# Mutating a minibinder against chemotaxis protein CheW

The target was CheW from Desulfosarcina, a member of the adaptor family that couples bacterial chemoreceptors to the kinase CheA.

Target sequence: MKPTNSAKHAAFSEYATFYLKDALCGIALDAIQEINKPSDLTIVPQAPDYVMGIVNLRGKIVTVIDTGKRLGLNPIDAGEKMRTIIVNDGDESVGLMVDQIANVIKIEPDGTEAPPANIGKVPGRCFDAVYKTEDRLVGLLSLDSLVQR

The site lay across several strands, their neighbouring loops and a short helical stretch, mixing hydrophobic and charged side chains. A 72-residue helical minibinder faced it mainly through helix 2, with further contacts from helix 1 and the connecting loop.

Starting binder sequence: GLEELLDIFEEEIKDASGPQEAYLVIILAVKKFKENFKDDEELKKEFVKELAAILKKYGYDISKDELYKLFN

In silico complex, binder last:
């Protein structure tokens, strides 16, 4: 029996997509609180090297990570298009630095596939699934891999 | 309140690098409105009016009718 959270569910799922270098990645819109331009961060001594710092976002402490480094990739390139995506992690929030925001996409319930062993340099286990567009593969990220493990 | 949501929206839309980012910012603002004010049609009307005004201020030509569609 295939695992299904909602059998016969016809609704599309929406994903924000973004680049990590030349790799197109996606996160479910439901997980996203907001996006910000990079701002001054408070350095966290002795944190893992992918932790860029913390910011106080309207009374809530948000840890900001370099998503490239977190996934074992080259660091995010500093640039005008770099953004931080604020995502929910239970009662906490985490900021994910990414190279550039791309399109919002709608994914049909049957439109995803199991991740391959790799998408470029990124191990497939980082992804919940993949979605194939006409032009390219979109790796749908596992938030557990980014924020907890 | 509604003023805070609109202030945050304006900050984000001012910094948006183009239509792709702007669209995401709009969707997230609508999501936040639904989460905080979901039963108030008069506030929704005011919110859509203010979103359209802010979007026009920053060069995005998106009508109130198009914005209302995002609540469906």
């Amino acid at each position: 029996m295939k695992p299904t959270n909602s059998a016969k569910h016809a609704a599309f799922s929406e994903y924000a997509t973004f680049y990590l270098k030349d790799a197109l990645c996606g996160i479910a819109l439901d997980a996203i609180q907001e996006i910000n331009k990079p701002s001054d961060l408070t350095i966290v001594p002795q944190a893992p090297d992918y932790v860029m710092g913390i910011v106080n976002l309207r009374g809530k402490i948000v840890t900001v990570i370099d998503t490239g480094k977190r996934l074992g990739l080259n660091p995010i390139d500093a640039g005008e298009k770099m953004r931080t995506i604020i995502v929910n992690d239970g009662d906490e929030s985490v900021g994910l630095m990414v190279d550039q925001i791309a399109n919002v996409i709608k994914i049909e319930p049957d439109g995803t596939e199991a991740p391959p062993a790799n998408i470029g340099k990124v191990p497939g286990r980082c992804f919940d699934a993949v979605y194939k567009t006409e032009d390219r593969l979109v790796g749908l990220l596992s938030l557990d891999s980014l924020v907890q493990r | 309140g509604l003023e805070e949501l609109l202030d945050i929206f304006e900050e984000e839309i001012k910094d948006a690098s183009g239509p792709q980012e702007a669209y995401l910012v709009i969707i997230l603002a609508v999501k936040k409105f639904k989460e905080n004010f979901k039963d108030d049609e008069e506030l929704k009307k005011e919110f859509v009016k203010e979103l359209a005004a802010i979007l026009k201020k920053y060069g995005y030509d998106i009508s109130k009718d198009e914005l209302y569609k995002l609540f469906n």

All structures and binding effects described here were predicted by computation, and none was measured. Each mutant was built on and compared with the baseline, meaning the best design so far, initially the starting binder.

## 1. A16->S, L28->K, K32->E

Binder loop residue A16 grazed target R83. On helix 2, L28 rested against target I32 and E34, and K32 formed a salt bridge with that same glutamate. Next to the baseline, the mutant was predicted to bind far worse.

No reliable bound arrangement emerged. Putting a charge against target I32 and turning the salt bridge into a repulsion could both have hurt, but the mutations were not separated.

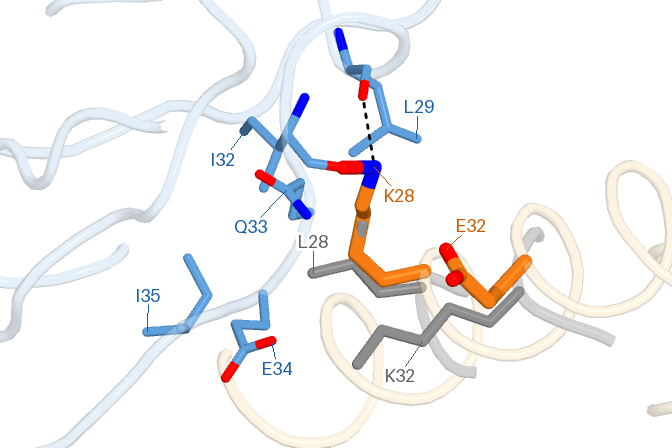
Binder L28->K and K32->E beside target I32, E34 and I35, with old side chains gray, new ones orange and target residues blue. Throughout, dashed lines are the polar contacts of just the one model drawn; the discussion ignores those that don't recur across predictions.

## 2. Y23->N, L28->E, K32->H

Along binder helix 2, Y23 touched target V104, L28 met target I32 and E34, and K32 paired with E34. Carrying these mutations, the binder formed a modelled interaction far weaker than the baseline's.

Its placement was uncertain. Plausibly, the combination stripped hydrophobic contact while bringing an acid close to target E34.

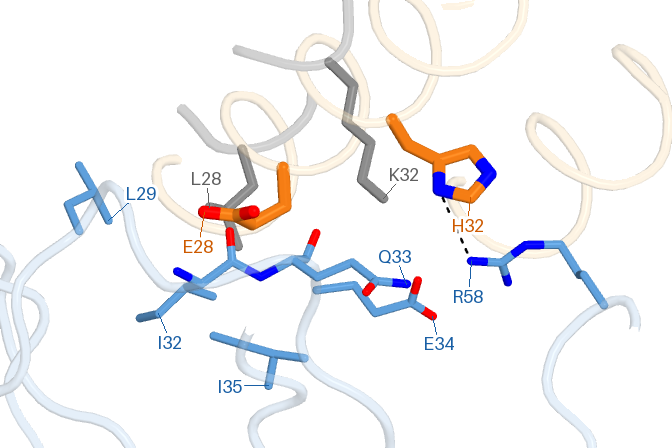
Binder L28->E and K32->H near target I32, E34 and R58.

## 3. E21->F

Binder E21, on helix 2, lay against target I35, R83 and I101 and made a salt bridge with the arginine. Bearing E21->F, the binder was expected to bind far less strongly.

No dependable complex was obtained. Despite the hydrophobic neighbours, a ring apparently could not replace the acid facing R83.

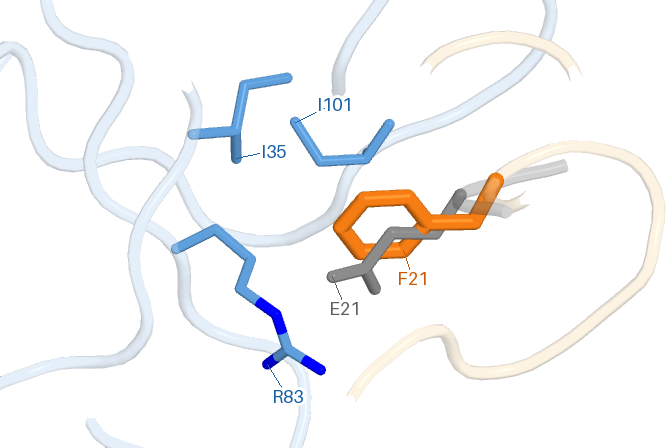
Binder E21->F among target I35, R83 and I101.

## 4. L28->F

Binder L28 covered target I32 and E34. The L28->F mutant's affinity was estimated to be far lower than the baseline's.

The binder could not be placed with confidence. Since phenylalanine is also hydrophobic, its bulk or flat shape was the likely problem.

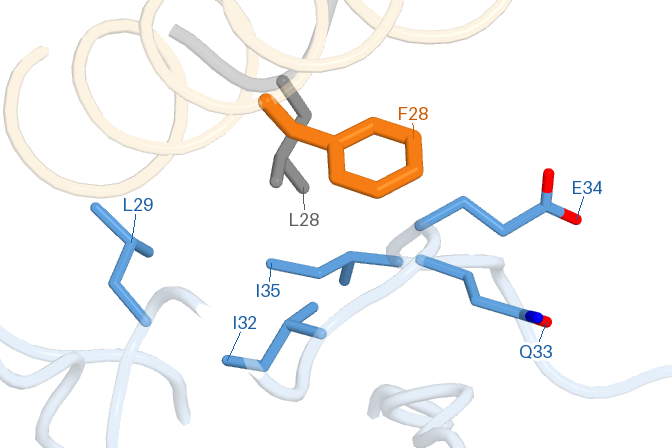
Binder L28->F beside target L29, I32 and E34.

## 5. D15->W, E21->Q, K31->R

Binder D15 touched target K37 and had a backbone hydrogen bond with target R83, the salt-bridge partner of binder E21. Binder K31 met target D30 and hydrogen-bonded to the backbone of target I32. Compared with the baseline, predicted binding was far worse.

W15 kept the backbone bond but left K37, R31 bonded to the target backbone at L29 and I32, and Q21 held R83 through a hydrogen bond in place of the salt bridge. Binder L24 lost target I101, and V25 lost target I35. Neutralizing position 21 may have contributed, though it was not tested alone.

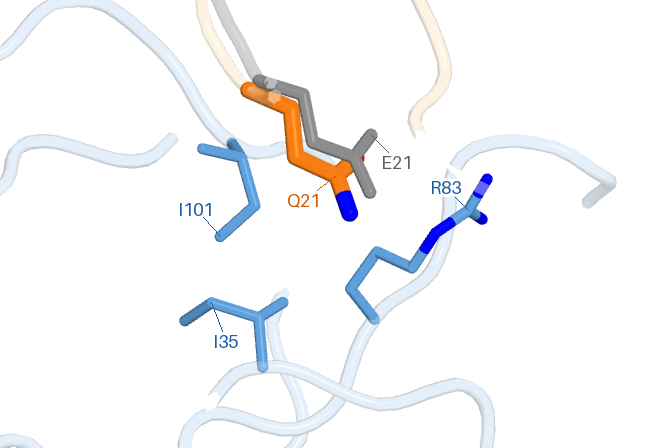
Binder E21->Q with target I35, R83 and I101.

## 6. L28->A

The leucine at binder position 28 reached target I32 and E34. With alanine there, the computed interaction was far weaker than the baseline's.

No convincing binding geometry appeared. Alanine was probably too short to span the gap, which, alongside the phenylalanine result, suggested a narrow size preference.

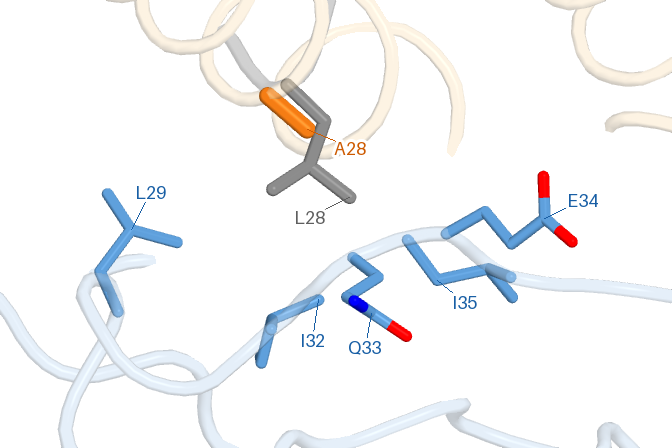
Binder L28->A opposite target I32, E34 and I35.

## 7. E21->D

Binder E21 contacted target I35 and I101 while pairing with target R83. Bearing E21->D, the binder was predicted to bind more strongly, and this mutant became the baseline.

D21 kept the salt bridge and the I101 contact but no longer reached I35. Binder E12 gained contact with target I35 and a backbone hydrogen bond with R83, and binder S17 met target K81. Meanwhile, binder V25 left I35, and K31 lost its bond to target I32. The shorter acid may have drawn helix 1 and the loop closer while preserving the charge pair.

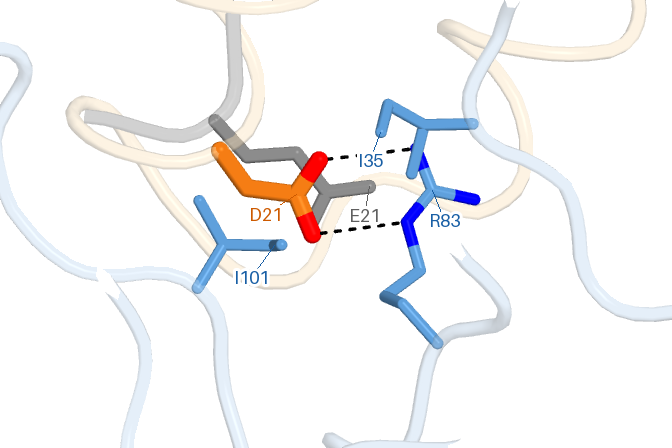
Binder E21->D facing target R83, I35 and I101.

## 8. Q20->E, L28->I, Y68->D

Binder Q20 lay against target A102 and N103, hydrogen-bonding to the latter. Binder L28 now touched target L29, I32, E34 and I35, while Y68 on helix 4 had no lasting target contact. The mutant's affinity was estimated to be close to the baseline's, and it was not kept.

E20 retained the packing without the hydrogen bond, I28 touched only L29 and I32, and D68 stayed off the interface. Binder K31 regained its bond to the I32 backbone. A leucine-sized aliphatic residue seemed tolerable at 28, although opposing effects could have cancelled.

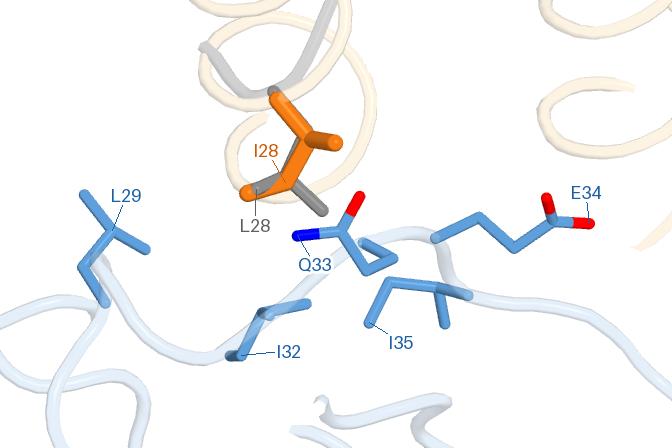
Binder L28->I beside target L29, I32, E34 and I35.

## 9. E12->Q, Q20->S, D21->F

Binder E12 sat near the like-charged target E34, touched I35 and had a backbone bond with R83. Binder Q20 met target A102 and N103, and D21 paired with target R83. Next to the baseline, the mutant was modelled to bind far worse.

Q12 touched E34 and bonded to the I35 backbone, S20 still bonded to N103, and F21 lay against target I35, R83 and I101 without a salt bridge. Binder S17, L24 and L28 also lost contacts. The missing acid was a plausible contributor, given mutant 3.

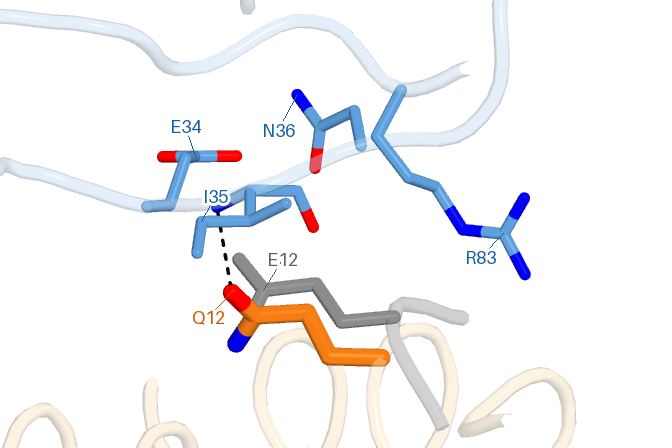
Binder E12->Q near target E34, I35 and R83.

## 10. I8->V, E12->F, Q20->S

On helix 1, binder I8 leaned on target R58, and E12 lay by target E34, I35 and R83. Binder Q20 hydrogen-bonded to target N103. Carrying these mutations, the binder formed a far weaker predicted interaction than the baseline.

It had no well-defined position on the target. A ring at 12 might have crowded the interface, but no single mutation could be blamed.

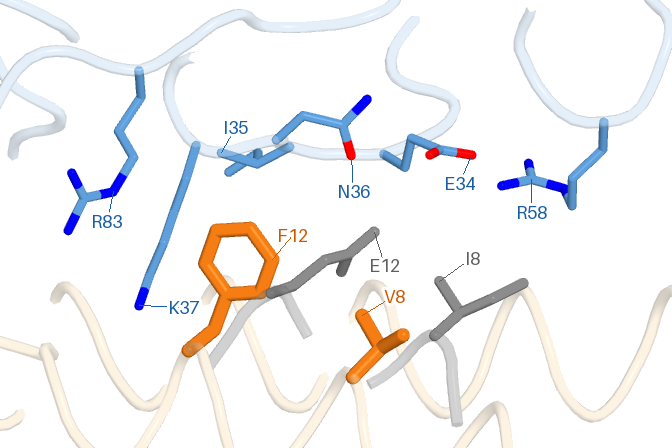
Binder E12->F and I8->V near target E34, I35, R58 and R83.

## 11. I8->H, Q20->G, L28->H

Binder I8 touched target R58, Q20 met target A102 and N103, and L28 filled the patch around target I32. With all three replaced, the binder was expected to bind far less strongly.

The complex was too uncertain to assign contacts. Glycine could have loosened helix 2, and a polar ring probably suited position 28 poorly.

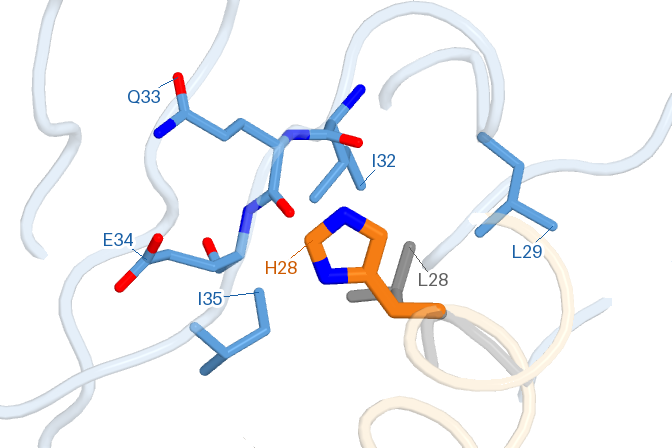
Binder L28->H, laid onto the earlier design's pose, beside target L29, I32, E34 and I35.

## 12. I8->L

Binder I8 rested against target R58. The I8->L mutant's affinity was estimated to be close to that of the baseline, which stayed in place.

L8 only brushed target E34 and R58, while binder E12 lost target I35 and L28 lost E34. These contacts apparently contributed little.

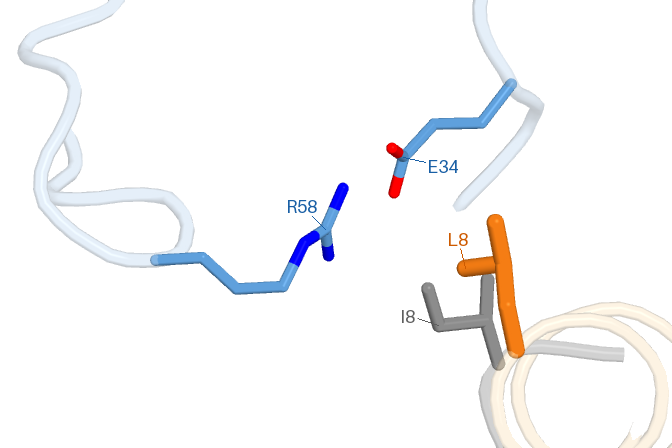
Binder I8->L with target E34 and R58.

## 13. S17->D

Binder loop residue S17 touched target K81. Relative to the baseline, the S17->D mutant was predicted to bind worse.

D17 still touched K81 but formed no salt bridge. Binder K32 gained one with target E34, while also approaching the like-charged target R58. That repulsion, or an acid near target E80, may have been costly, but the contacts did not settle the cause.

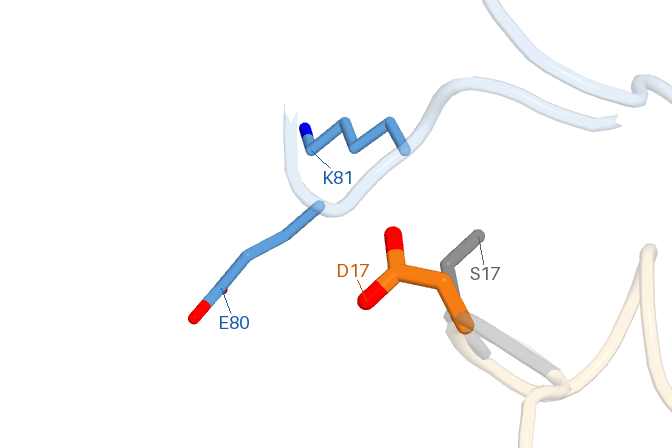
Binder S17->D beside target E80 and K81.

## 14. V25->I

Binder V25, on helix 2, made only glancing contact with target R83. Carrying V25->I, the binder formed a computed interaction far weaker than the baseline's.

I25 reached target I35, but binder E12 lost its backbone bond with R83 and S17 left target K81. The extra carbon may have wedged helix 1 and the loop away from the target.

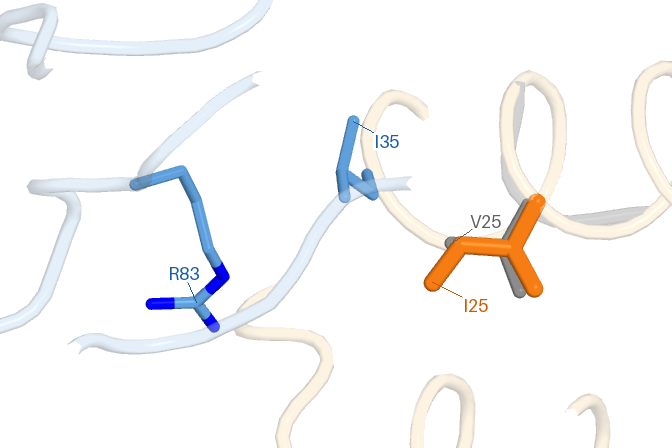
Binder V25->I facing target I35 and R83.

## 15. L24->Y

Binder L24 nestled among target A16, I35, I101 and V104. Bearing L24->Y, the binder was modelled to bind far less strongly.

Y24 kept those neighbours and hydrogen-bonded to the target backbone at T17 and A102, and the binder loop gained hydrogen bonds with target K37. However, binder E12 lost its hold on target I35 and R83. The larger ring probably shifted the binder at a cost the new bonds did not repay.

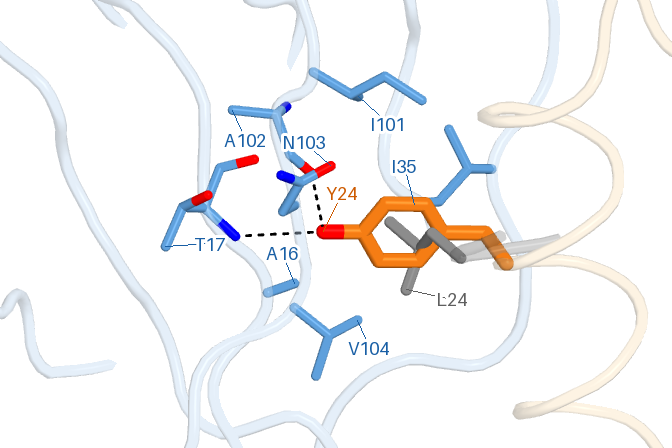
Binder L24->Y among target A16, T17, I35, I101, A102 and V104.

## 16. E4->D, A16->Y, S17->Q

Binder E4 had no persistent target contact, binder A16 skimmed target R83, and S17 touched target K81. The mutant's affinity was estimated to be far below the baseline's.

No trustworthy bound model resulted. Larger loop residues might have obstructed the approach to K81 and R83, though their individual effects remained unknown.

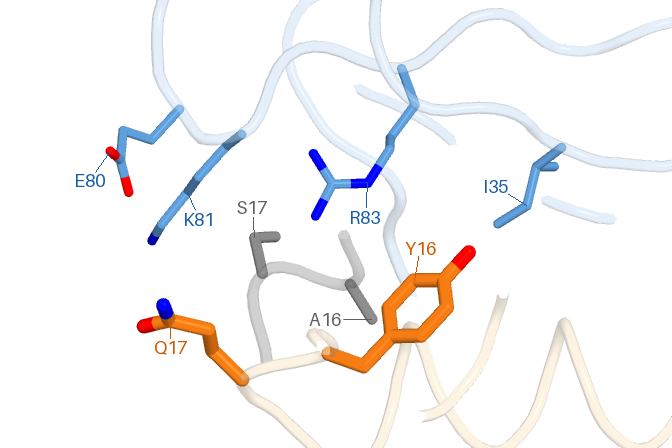
Binder A16->Y and S17->Q near target E80, K81 and R83.

## 17. D21->L

Binder D21 touched target I101 and formed the salt bridge with target R83. Next to the baseline, the D21->L mutant was predicted to bind far worse.

L21 contacted target I35, R83 and I101, but the salt bridge vanished, along with binder E12's backbone bond and S17's contact with target K81. As with phenylalanine, hydrophobic packing seemed a poor substitute for charge.

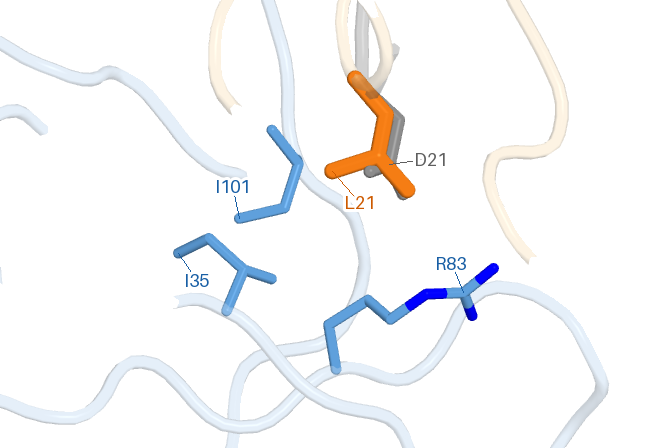
Binder D21->L among target I35, R83 and I101.

## 18. I8->L, E12->M, Q20->E

Binder I8 met target R58, E12 lay near target E34 while contacting I35 and R83, and Q20 hydrogen-bonded to target N103. Carrying these mutations, the binder formed a stronger predicted interaction and became the baseline.

M12 settled against E34 and kept the backbone bond with R83. L8 only grazed E34 and R58, E20 touched target A102 and N103 without the hydrogen bond, and binder I27 lost target L29. Relief of repulsion at E34 was a plausible explanation, but E12->M was never isolated, and mutants 9 and 10 had also removed that charge. The gain could be credited only to the combination.

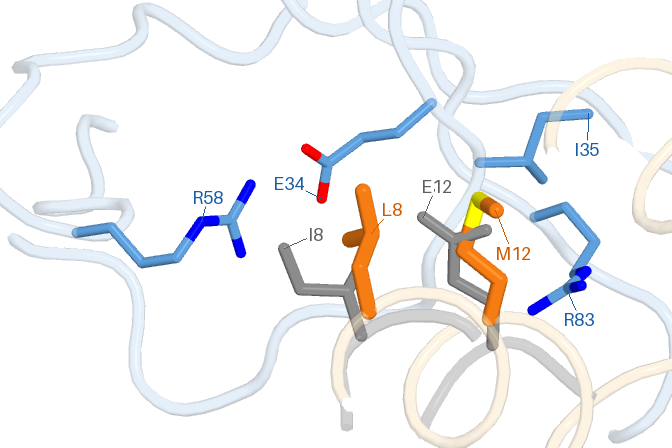
Binder E12->M and I8->L beside target E34, I35, R58 and R83.

## 19. I27->M

Binder I27, on helix 2, lay against target V104. Bearing I27->M, the binder was expected to bind with about the same strength, so the baseline was retained.

M27 touched target L29 instead, apparently an even trade of hydrophobic contacts.

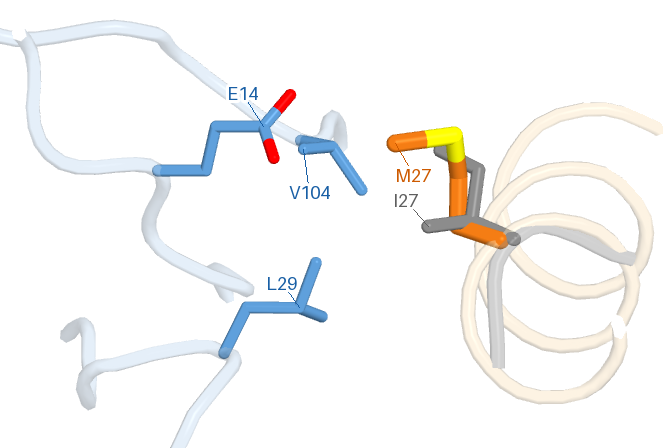
Binder I27->M near target L29 and V104.

## The best design

Mutant 18 was the best overall, carrying I8->L, E12->M, Q20->E and E21->D. Its predicted binding was far better than the starting binder's, and its interface was modelled with confidence.

Final binder sequence: GLEELLDLFEEMIKDASGPEDAYLVIILAVKKFKENFKDDEELKKEFVKELAAILKKYGYDISKDELYKLFN

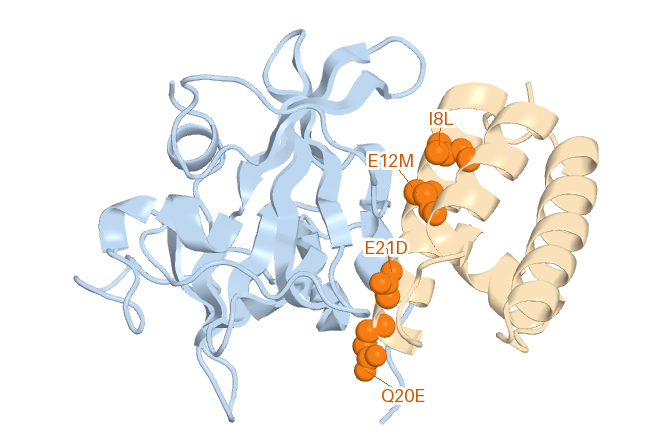
The whole final complex, with the target pale blue, the binder pale orange and side chains that differ from the start as orange spheres.

## What CheW wanted from a binder

The predictions favored an interface carried by binder positions 21, 24 and 28. Position 21 called for an acid facing target R83, preferably aspartate. Leucine at 24 suited the pocket of target A16, I35, I101 and V104. Position 28 called for a medium aliphatic side chain against target I32, either leucine or possibly isoleucine.

Around this core, the favored binder kept valine at 25, serine at 17 against target K81, and a backbone bond between position 12 and target R83. Methionine at 12 beside target E34 was favored in company with binder L8 and E20. Positions 8 and 27 tolerated conservative hydrophobic swaps.

The predictions disfavored hydrophobic residues at 21, added bulk at 24 or 25, aspartate at 17, and phenylalanine or alanine at 28. Combinations placing charged or polar residues at 28 also fared poorly. Extra contacts brought no predicted benefit when they came at the expense of the bonds with target R83.